# Minibinder variants against a STAS/SEC14 domain-containing protein

The target was a STAS/SEC14 domain-containing protein from a Myxococcota bacterium.

Target sequence: MLNNYSIQVVENICVVRYHHKPTFSEVLSSINDASNMGEFNRRLWIYEDTADLQSDEIQKVASLCKAKWPVPSKVAIVTPNDHSFGLARMHDVYREQEGVETRVFRTEIEAIVWLSNDNSMRNP

Starting binder sequence: MDSREAFEEALRELKELAEHIADDREKRALRKFLREQSRRIRREGSEEEAEEFRRIEAAVRFLLALRR

The predicted pose of the binder on its target:
Amino acid sequence: MLNNYSIQVVENICVVRYHHKPTFSEVLSSINDASNMGEFNRRLWIYEDTADLQSDEIQKVASLCKAKWPVPSKVAIVTPNDHSFGLARMHDVYREQEGVETRVFRTEIEAIVWLSNDNSMRNP
Amino acid sequence: MDSREAFEEALRELKELAEHIADDREKRALRKFLREQSRRIRREGSEEEAEEFRRIEAAVRFLLALRR
């Protein structure tokens, strides 16, 4: 089955890559699929262009993410354009989750560096 | 300032190369560049620069694993 996104797990980081601007339905589908890959407290979401979500859709995405990943997490979002509108939309999606540290990057490398930042907690 | 600028330029070049990786030839060139810069920075860089480069190097290897 061909999807607008692919999901990989590398070094215990769940990576979702969108090949084109995703629809609301595709965002929900990708969250469900990513959650089915396992429990990952570090996740990377890579966009070419961010989804155009309305306020109620943003709330639904946030609620689903909270339901799927209720534990503290680091979430990196990559969008290569400098358009502040896109960054604001992505921040809205993730700002409502307590215990989730979310950051937006222009490049995959910077996001990966941040996600790989050694928090030196070997025991939870 | 000149040393720091050279280090920052090397990091920018590494990030740009990694972001545009498309085939095995480019992956090999990137690995070679990584080795050359790692050796230079370990010899000539500050402790802070060496640590920062090591983190970038690990992230590039992560990216290469994503794009196998």

All structures and binding effects described here were predicted by computation, and none was measured in a laboratory.

## Variant 1: L17Q/A65K

The model suggested that L17Q/A65K raised affinity above that of the starting binder. In the binder's third helix, Ala65 had only grazed target Gln8 and Val10, whereas Lys65 packed against Val10 and formed a salt bridge with Glu11. Binder position 17, in the first helix, made no stable contact as either residue. The lysine was therefore the likelier contributor, although it was not tested alone. Both edits were kept, and this design became the reference, the best so far.

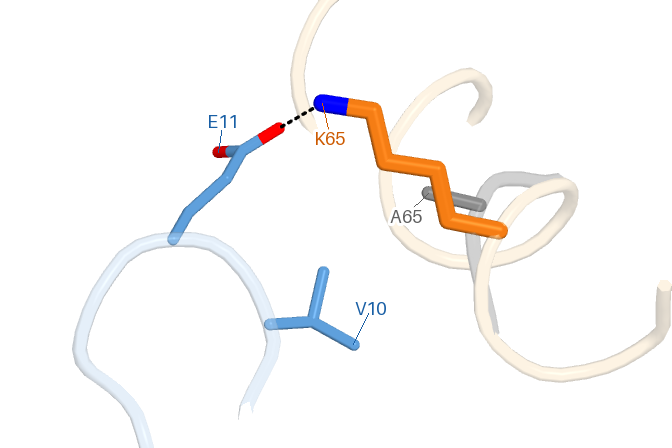
A65K beside target Val10 and Glu11, with the old side chain in gray, the new one in orange and target residues in blue. Only one of the repeated predictions is pictured each time, with dashes for its possible hydrogen bonds; the text counts only contacts that most of the models share.

## Variant 2: F62L/L66M

F62L/L66M was predicted to underperform the reference. In the third helix, Phe62 had covered target Val10, Glu11, Ile13, Val15 and Ile112; leucine no longer reached Ile13 or Val15. Met66 retained Leu66's contact with target Val15, added Val10, Leu44 and Ile112, and made a backbone hydrogen bond to Gln8. These gains apparently did not offset the loss of the ring, and neither edit was kept.

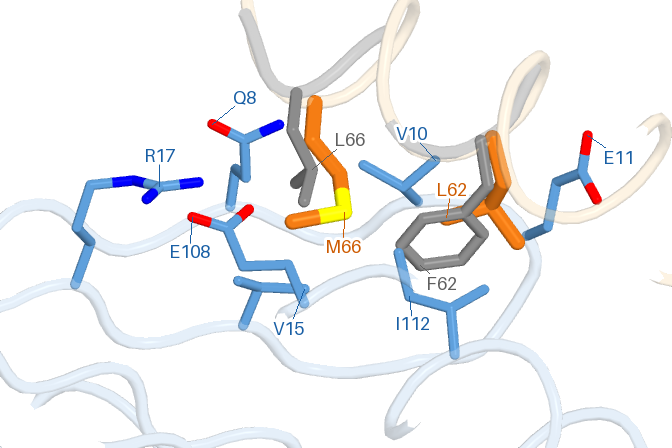
F62L/L66M with target Gln8, Val10, Val15 and Ile112.

## Variant 3: F62W

The computed change in binding for F62W was a large decrease. Trp62 preserved all of the phenylalanine's contacts, reached target Leu44 and hydrogen-bonded to the backbone of Val10. The contacts thus did not explain the result, though the larger ring may have fitted with strain. Phe62 was retained.

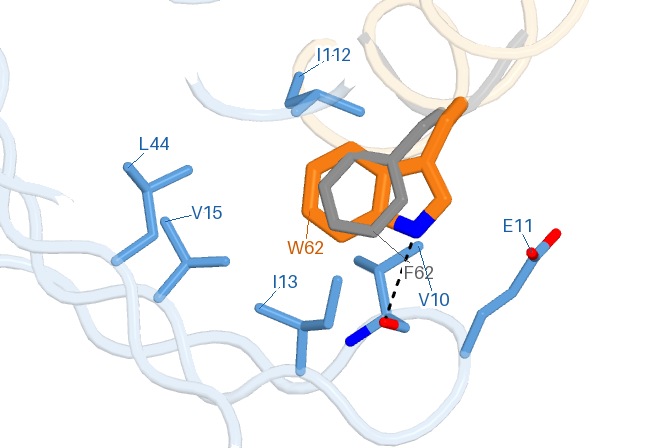
F62W with target Val10, Ile13, Val15, Leu44 and Ile112.

## Variant 4: F62L

According to the model, F62L alone lowered affinity. Leu62 again touched target Val10, Glu11 and Ile112 but lost Ile13 and Val15, while binder Ile56 gained packing against target Val113. Together with the tryptophan result, this suggested a hydrophobic site closely matched to phenylalanine. The edit was dropped.

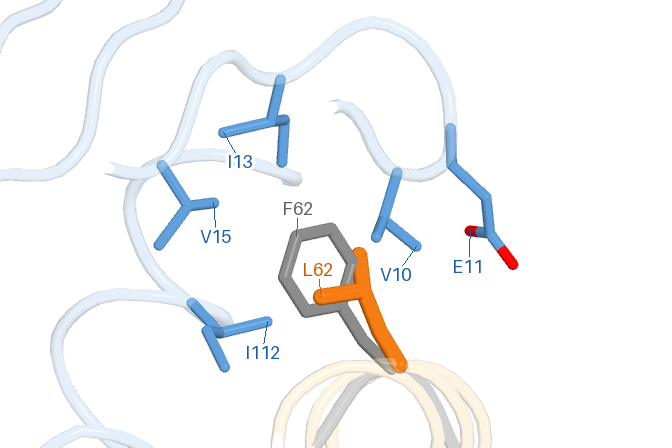
F62L with target Val10, Glu11, Ile13, Val15 and Ile112.

## Variant 5: A59V

A59V fell far short of the reference in predicted binding. Ala59, in the third helix, lay against Ile112 and Val113 of a target helix. Valine also touched Ile109, but binder Ala18 lost its contact with that residue. The branched side chain may have wedged the helices apart, and it was not kept.

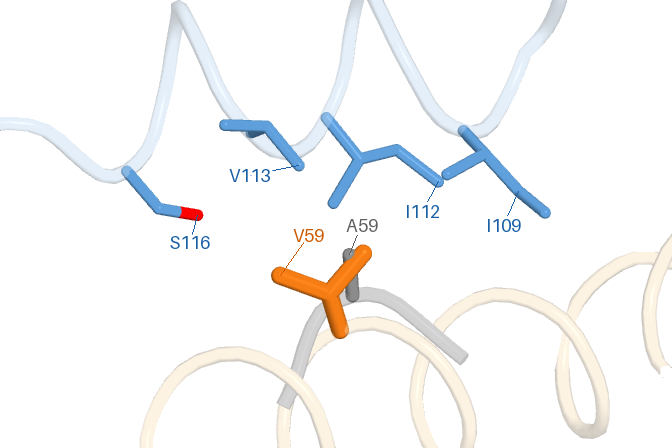
A59V with target Ile109, Ile112 and Val113.

## Variant 6: A59K

For A59K, predicted binding decreased sharply. The complex could not be modelled reliably, so no contacts were assigned to Lys59. A long, charged side chain was presumably hard to accommodate where alanine had met target Ile112 and Val113. The reference was unchanged.

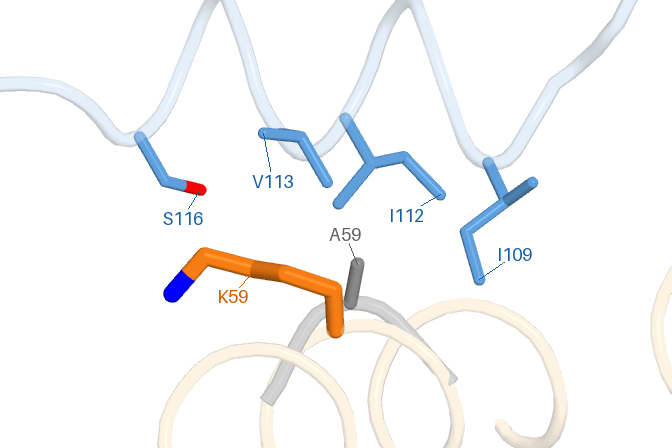
A59K with target Ile109, Ile112 and Val113.

## Variant 7: I56L/A59M

The model indicated that I56L/A59M left affinity much lower than before. Ile56, in the third helix, had only brushed target Val113, and neither new residue could be placed with confidence. The earlier results at position 59 pointed to the bulk of methionine, although the two edits were not separated. Both were discarded.

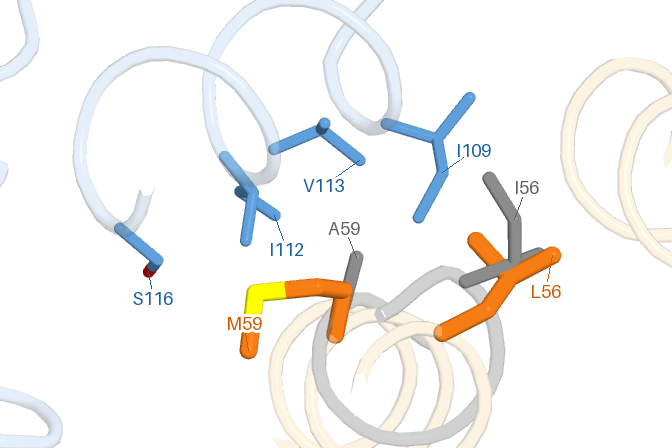
I56L/A59M with target Ile109, Ile112 and Val113.

## Variant 8: A18L/I56V

A18L/I56V ranked below the reference in predicted binding. In the first helix, Leu18 packed against target Ile109 as alanine had, and Val56, like isoleucine, made only marginal contact. Binder Ala59 gained contact with Ile109, while binder Glu19 lost target Thr107. These small shifts implicated neither edit clearly, and neither was kept.

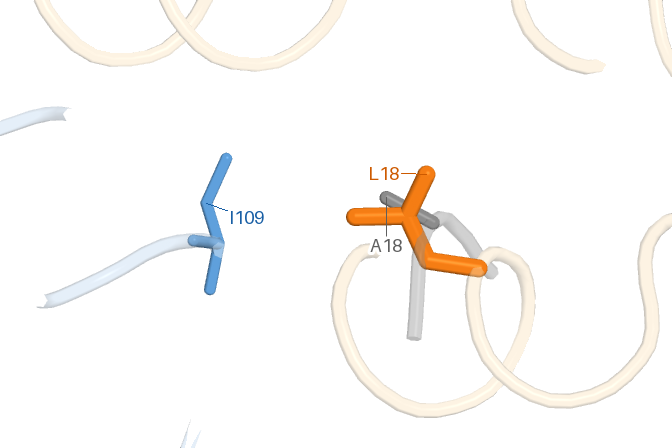
A18L with target Ile109.

## Variant 9: E19F

E19F produced a decrease in computed binding. Glu19, in the first helix, had rested against Thr107 in a target loop. Phenylalanine found no lasting partner, and binder Ala18 lost contact with target Ile109. This edge of the interface probably suited a flexible, polar side chain better, and Glu19 was retained.

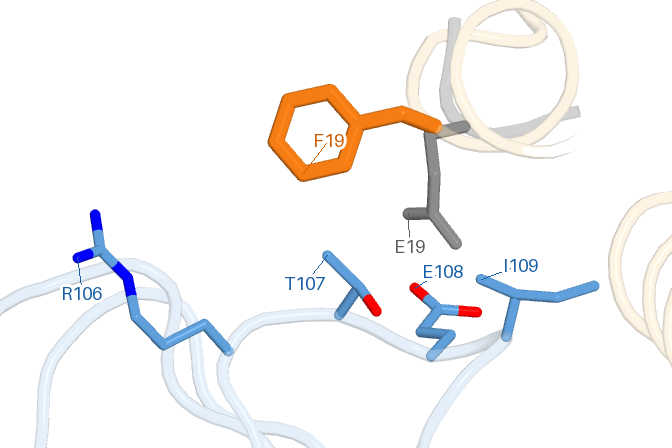
E19F near target Thr107, Glu108 and Ile109.

## Variant 10: I41V

The model suggested that I41V increased affinity. Position 41, in the binder's second helix, made no persistent target contact before or after the edit, but binder Glu19 gained a hydrogen bond to the backbone of target Glu108. Any benefit was presumably indirect, perhaps through adjusted packing among the binder's helices. This variant became the reference.

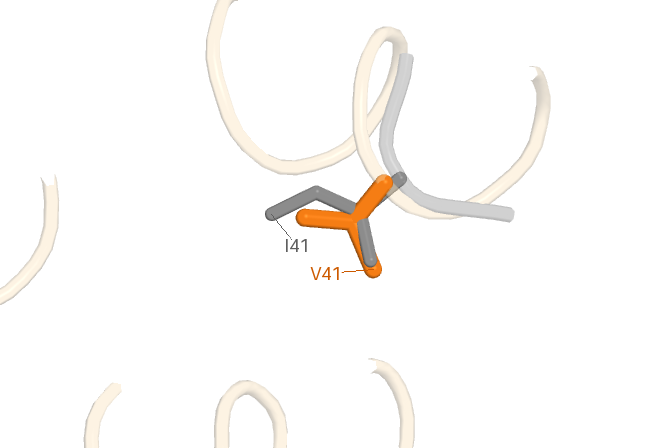
I41V, with no target residue close enough to be drawn.

## Variant 11: F62I/L66T

F62I/L66T was expected to bind less well than the reference. Like leucine, Ile62 lost target Ile13 and Val15. Thr66 touched target Val10 and Val15 and hydrogen-bonded to Arg17, but gave up the packing on Gln8. Binder Glu19 also lost contact with target Ile109. The result was consistent with a need for phenylalanine at position 62, although threonine's share was unknown. Neither edit was kept.

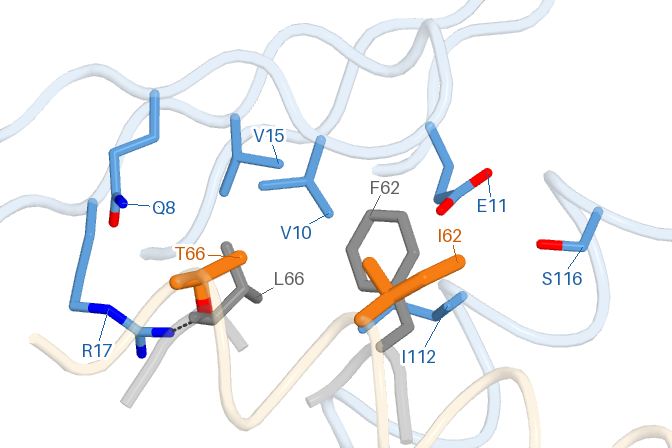
F62I/L66T with target Val10, Val15, Arg17 and Ile112.

## Variant 12: I56Y

The predicted effect of I56Y was an increase in binding. Where isoleucine had scarcely reached target Val113, tyrosine packed against Ile109, Glu110 and Val113 and hydrogen-bonded to Glu110. Binder Glu19 lost its backbone-directed hydrogen bonds to target Glu108 and Ile109, and its packing on the latter. The ring's broader coverage of the target helix apparently outweighed these losses, and the variant became the reference.

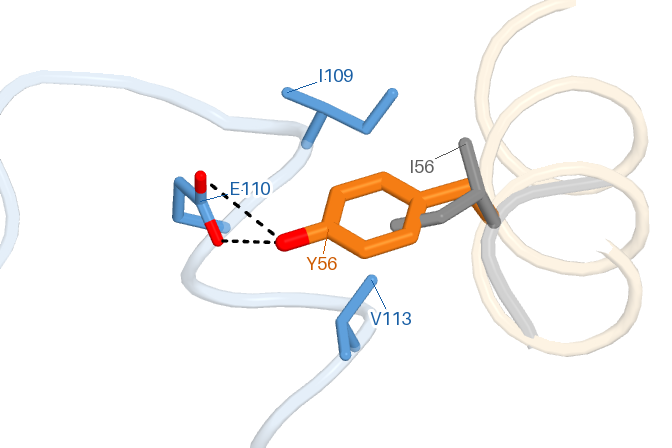
I56Y with target Ile109, Glu110 and Val113.

## Variant 13: L63Y

In the model, L63Y reduced affinity greatly. Tyr63, in the third helix, contacted the same target residues as leucine: Glu108, Ile109 and Ile112. Binder Tyr56, however, lost both its packing and its hydrogen bond with target Glu110. The bulkier ring may have displaced the helix without gaining new partners. Leu63 was retained.

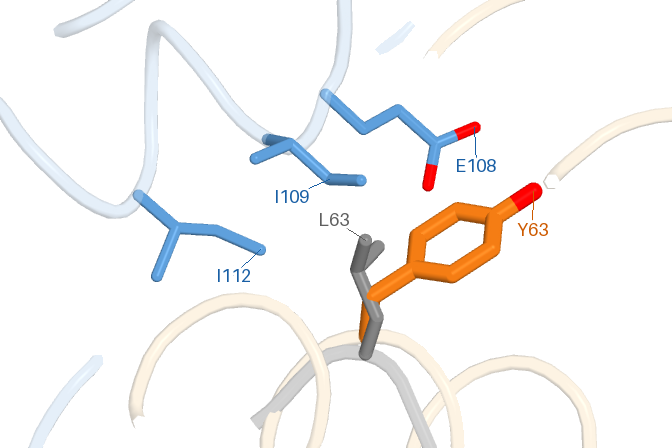
L63Y with target Glu108, Ile109 and Ile112.

## Variant 14: L66R

L66R was predicted to underperform the reference by a wide margin. Arg66 gave up leucine's packing on target Gln8 and Val15 for a salt bridge with Glu108, close to the like-charged target Arg17. Binder Arg67 lost its own bridge to Glu108, moved away from Arg17 and gained a backbone hydrogen bond to Gln8; binder Glu19 lost target Thr107. The edit seemed to sacrifice hydrophobic packing merely to relocate a salt bridge, and was dropped.

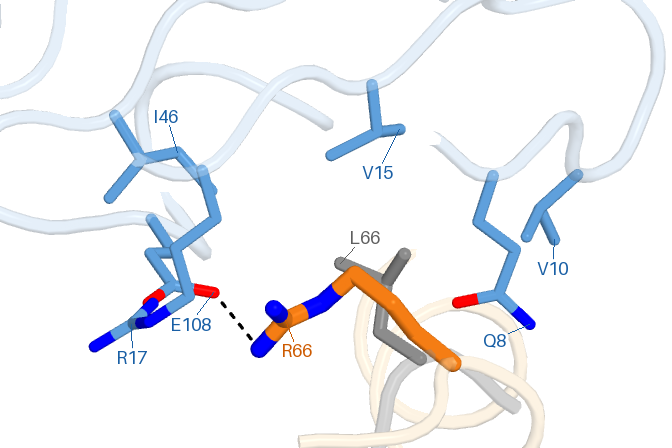
L66R with target Gln8, Val15, Arg17 and Glu108.

## Variant 15: A59L/L66Y

Computed binding dropped steeply with A59L/L66Y. No dependable arrangement of the complex emerged to compare with Ala59 on target Ile112 and Leu66 on target Gln8 and Val15. Crowding at position 59 was again plausible, so tyrosine could not be judged separately. Neither edit was kept.

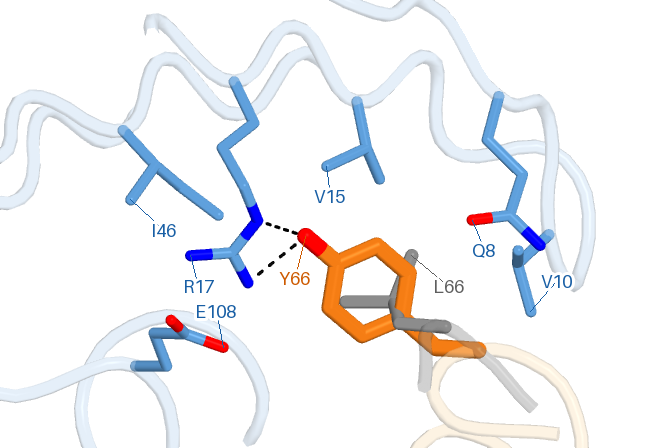
L66Y with target Gln8, Val10, Val15 and Arg17.

## Variant 16: R67W

The model suggested that R67W left affinity far lower. Arg67, at the end of the third helix, had formed a salt bridge with target Glu108 despite lying near the positive charge of target Arg17. Tryptophan lost the bridge and only skimmed Arg17, apparently supplying nothing in its place. The edit was discarded.

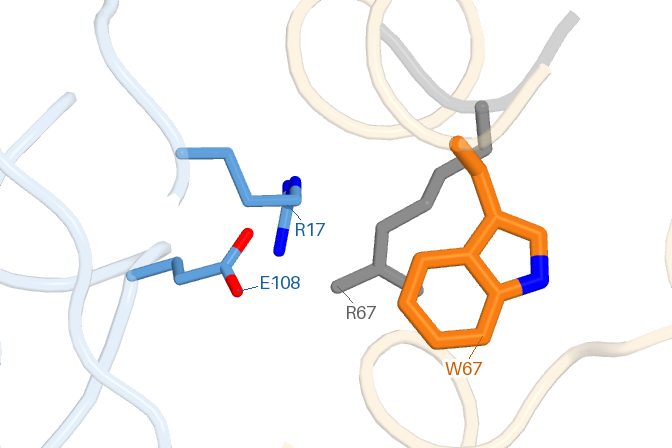
R67W with target Arg17 and Glu108.

## Variant 17: L14I/R67Y

L14I/R67Y was predicted to outperform the reference. Tyr67 packed against and hydrogen-bonded to both target Arg17 and Glu108, replacing the salt bridge without arginine's charge repulsion. In the first helix, Ile14 lightly touched target Ile109, where leucine had made no stable contact. Binder Ala59 and Lys65 gained packing on target Ile109 and Glu11, respectively, while binder Tyr56 lost Glu110 and Glu19 lost Thr107. Tyrosine seemed the likelier source of the gain, but it was not isolated. Both edits were kept.

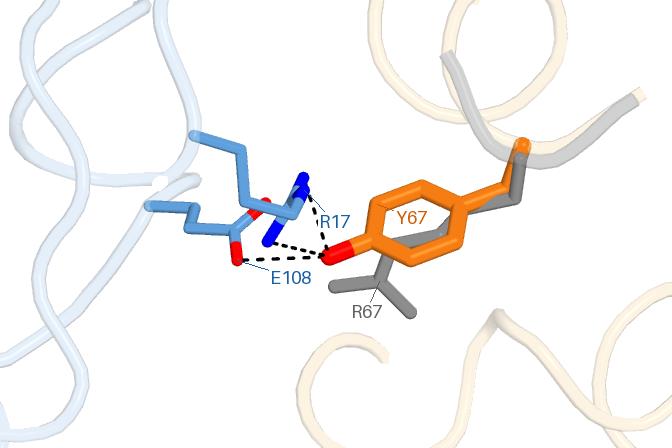
R67Y with target Arg17 and Glu108.

## Final design

Variant 17 was the best design overall. It carried L14I/L17Q/I41V/I56Y/A65K/R67Y, had a confidently modelled interface and was predicted to bind far better than the starting binder.

Final binder sequence: MDSREAFEEALREIKEQAEHIADDREKRALRKFLREQSRRVRREGSEEEAEEFRRYEAAVRFLLKLYR

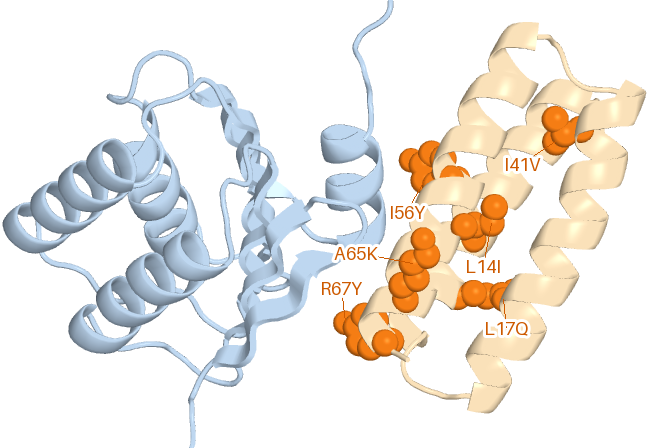
The final complex, with the target in pale blue, the binder in pale orange and side chains that differ from the start as orange spheres.

## What the predictions favored

The predictions favored a binder whose third helix covered the hydrophobic surface formed by target Val10, Ile13, Val15, Ile109, Ile112 and Val113. At its center, the preferred binder residues were a small alanine at 59, phenylalanine at 62, and leucines at 63 and 66. There was room for more bulk at 56, where tyrosine lay across target Ile109 and Val113.

At the rim, the favored designs matched the target's charged groups. Binder Lys15, which was never varied, paired with target Glu110, and Lys65 with Glu11, while the neutral, hydrogen-bonding Tyr67 engaged both Arg17 and Glu108. The last two were each introduced alongside another edit, so their individual value remained an inference.

The predictions argued against enlarging position 59, replacing Phe62 with an aliphatic residue or tryptophan, and placing phenylalanine at 19, tyrosine at 63, arginine at 66 or tryptophan at 67. Added contacts did not reliably improve predicted binding where the original side chain already appeared to fit.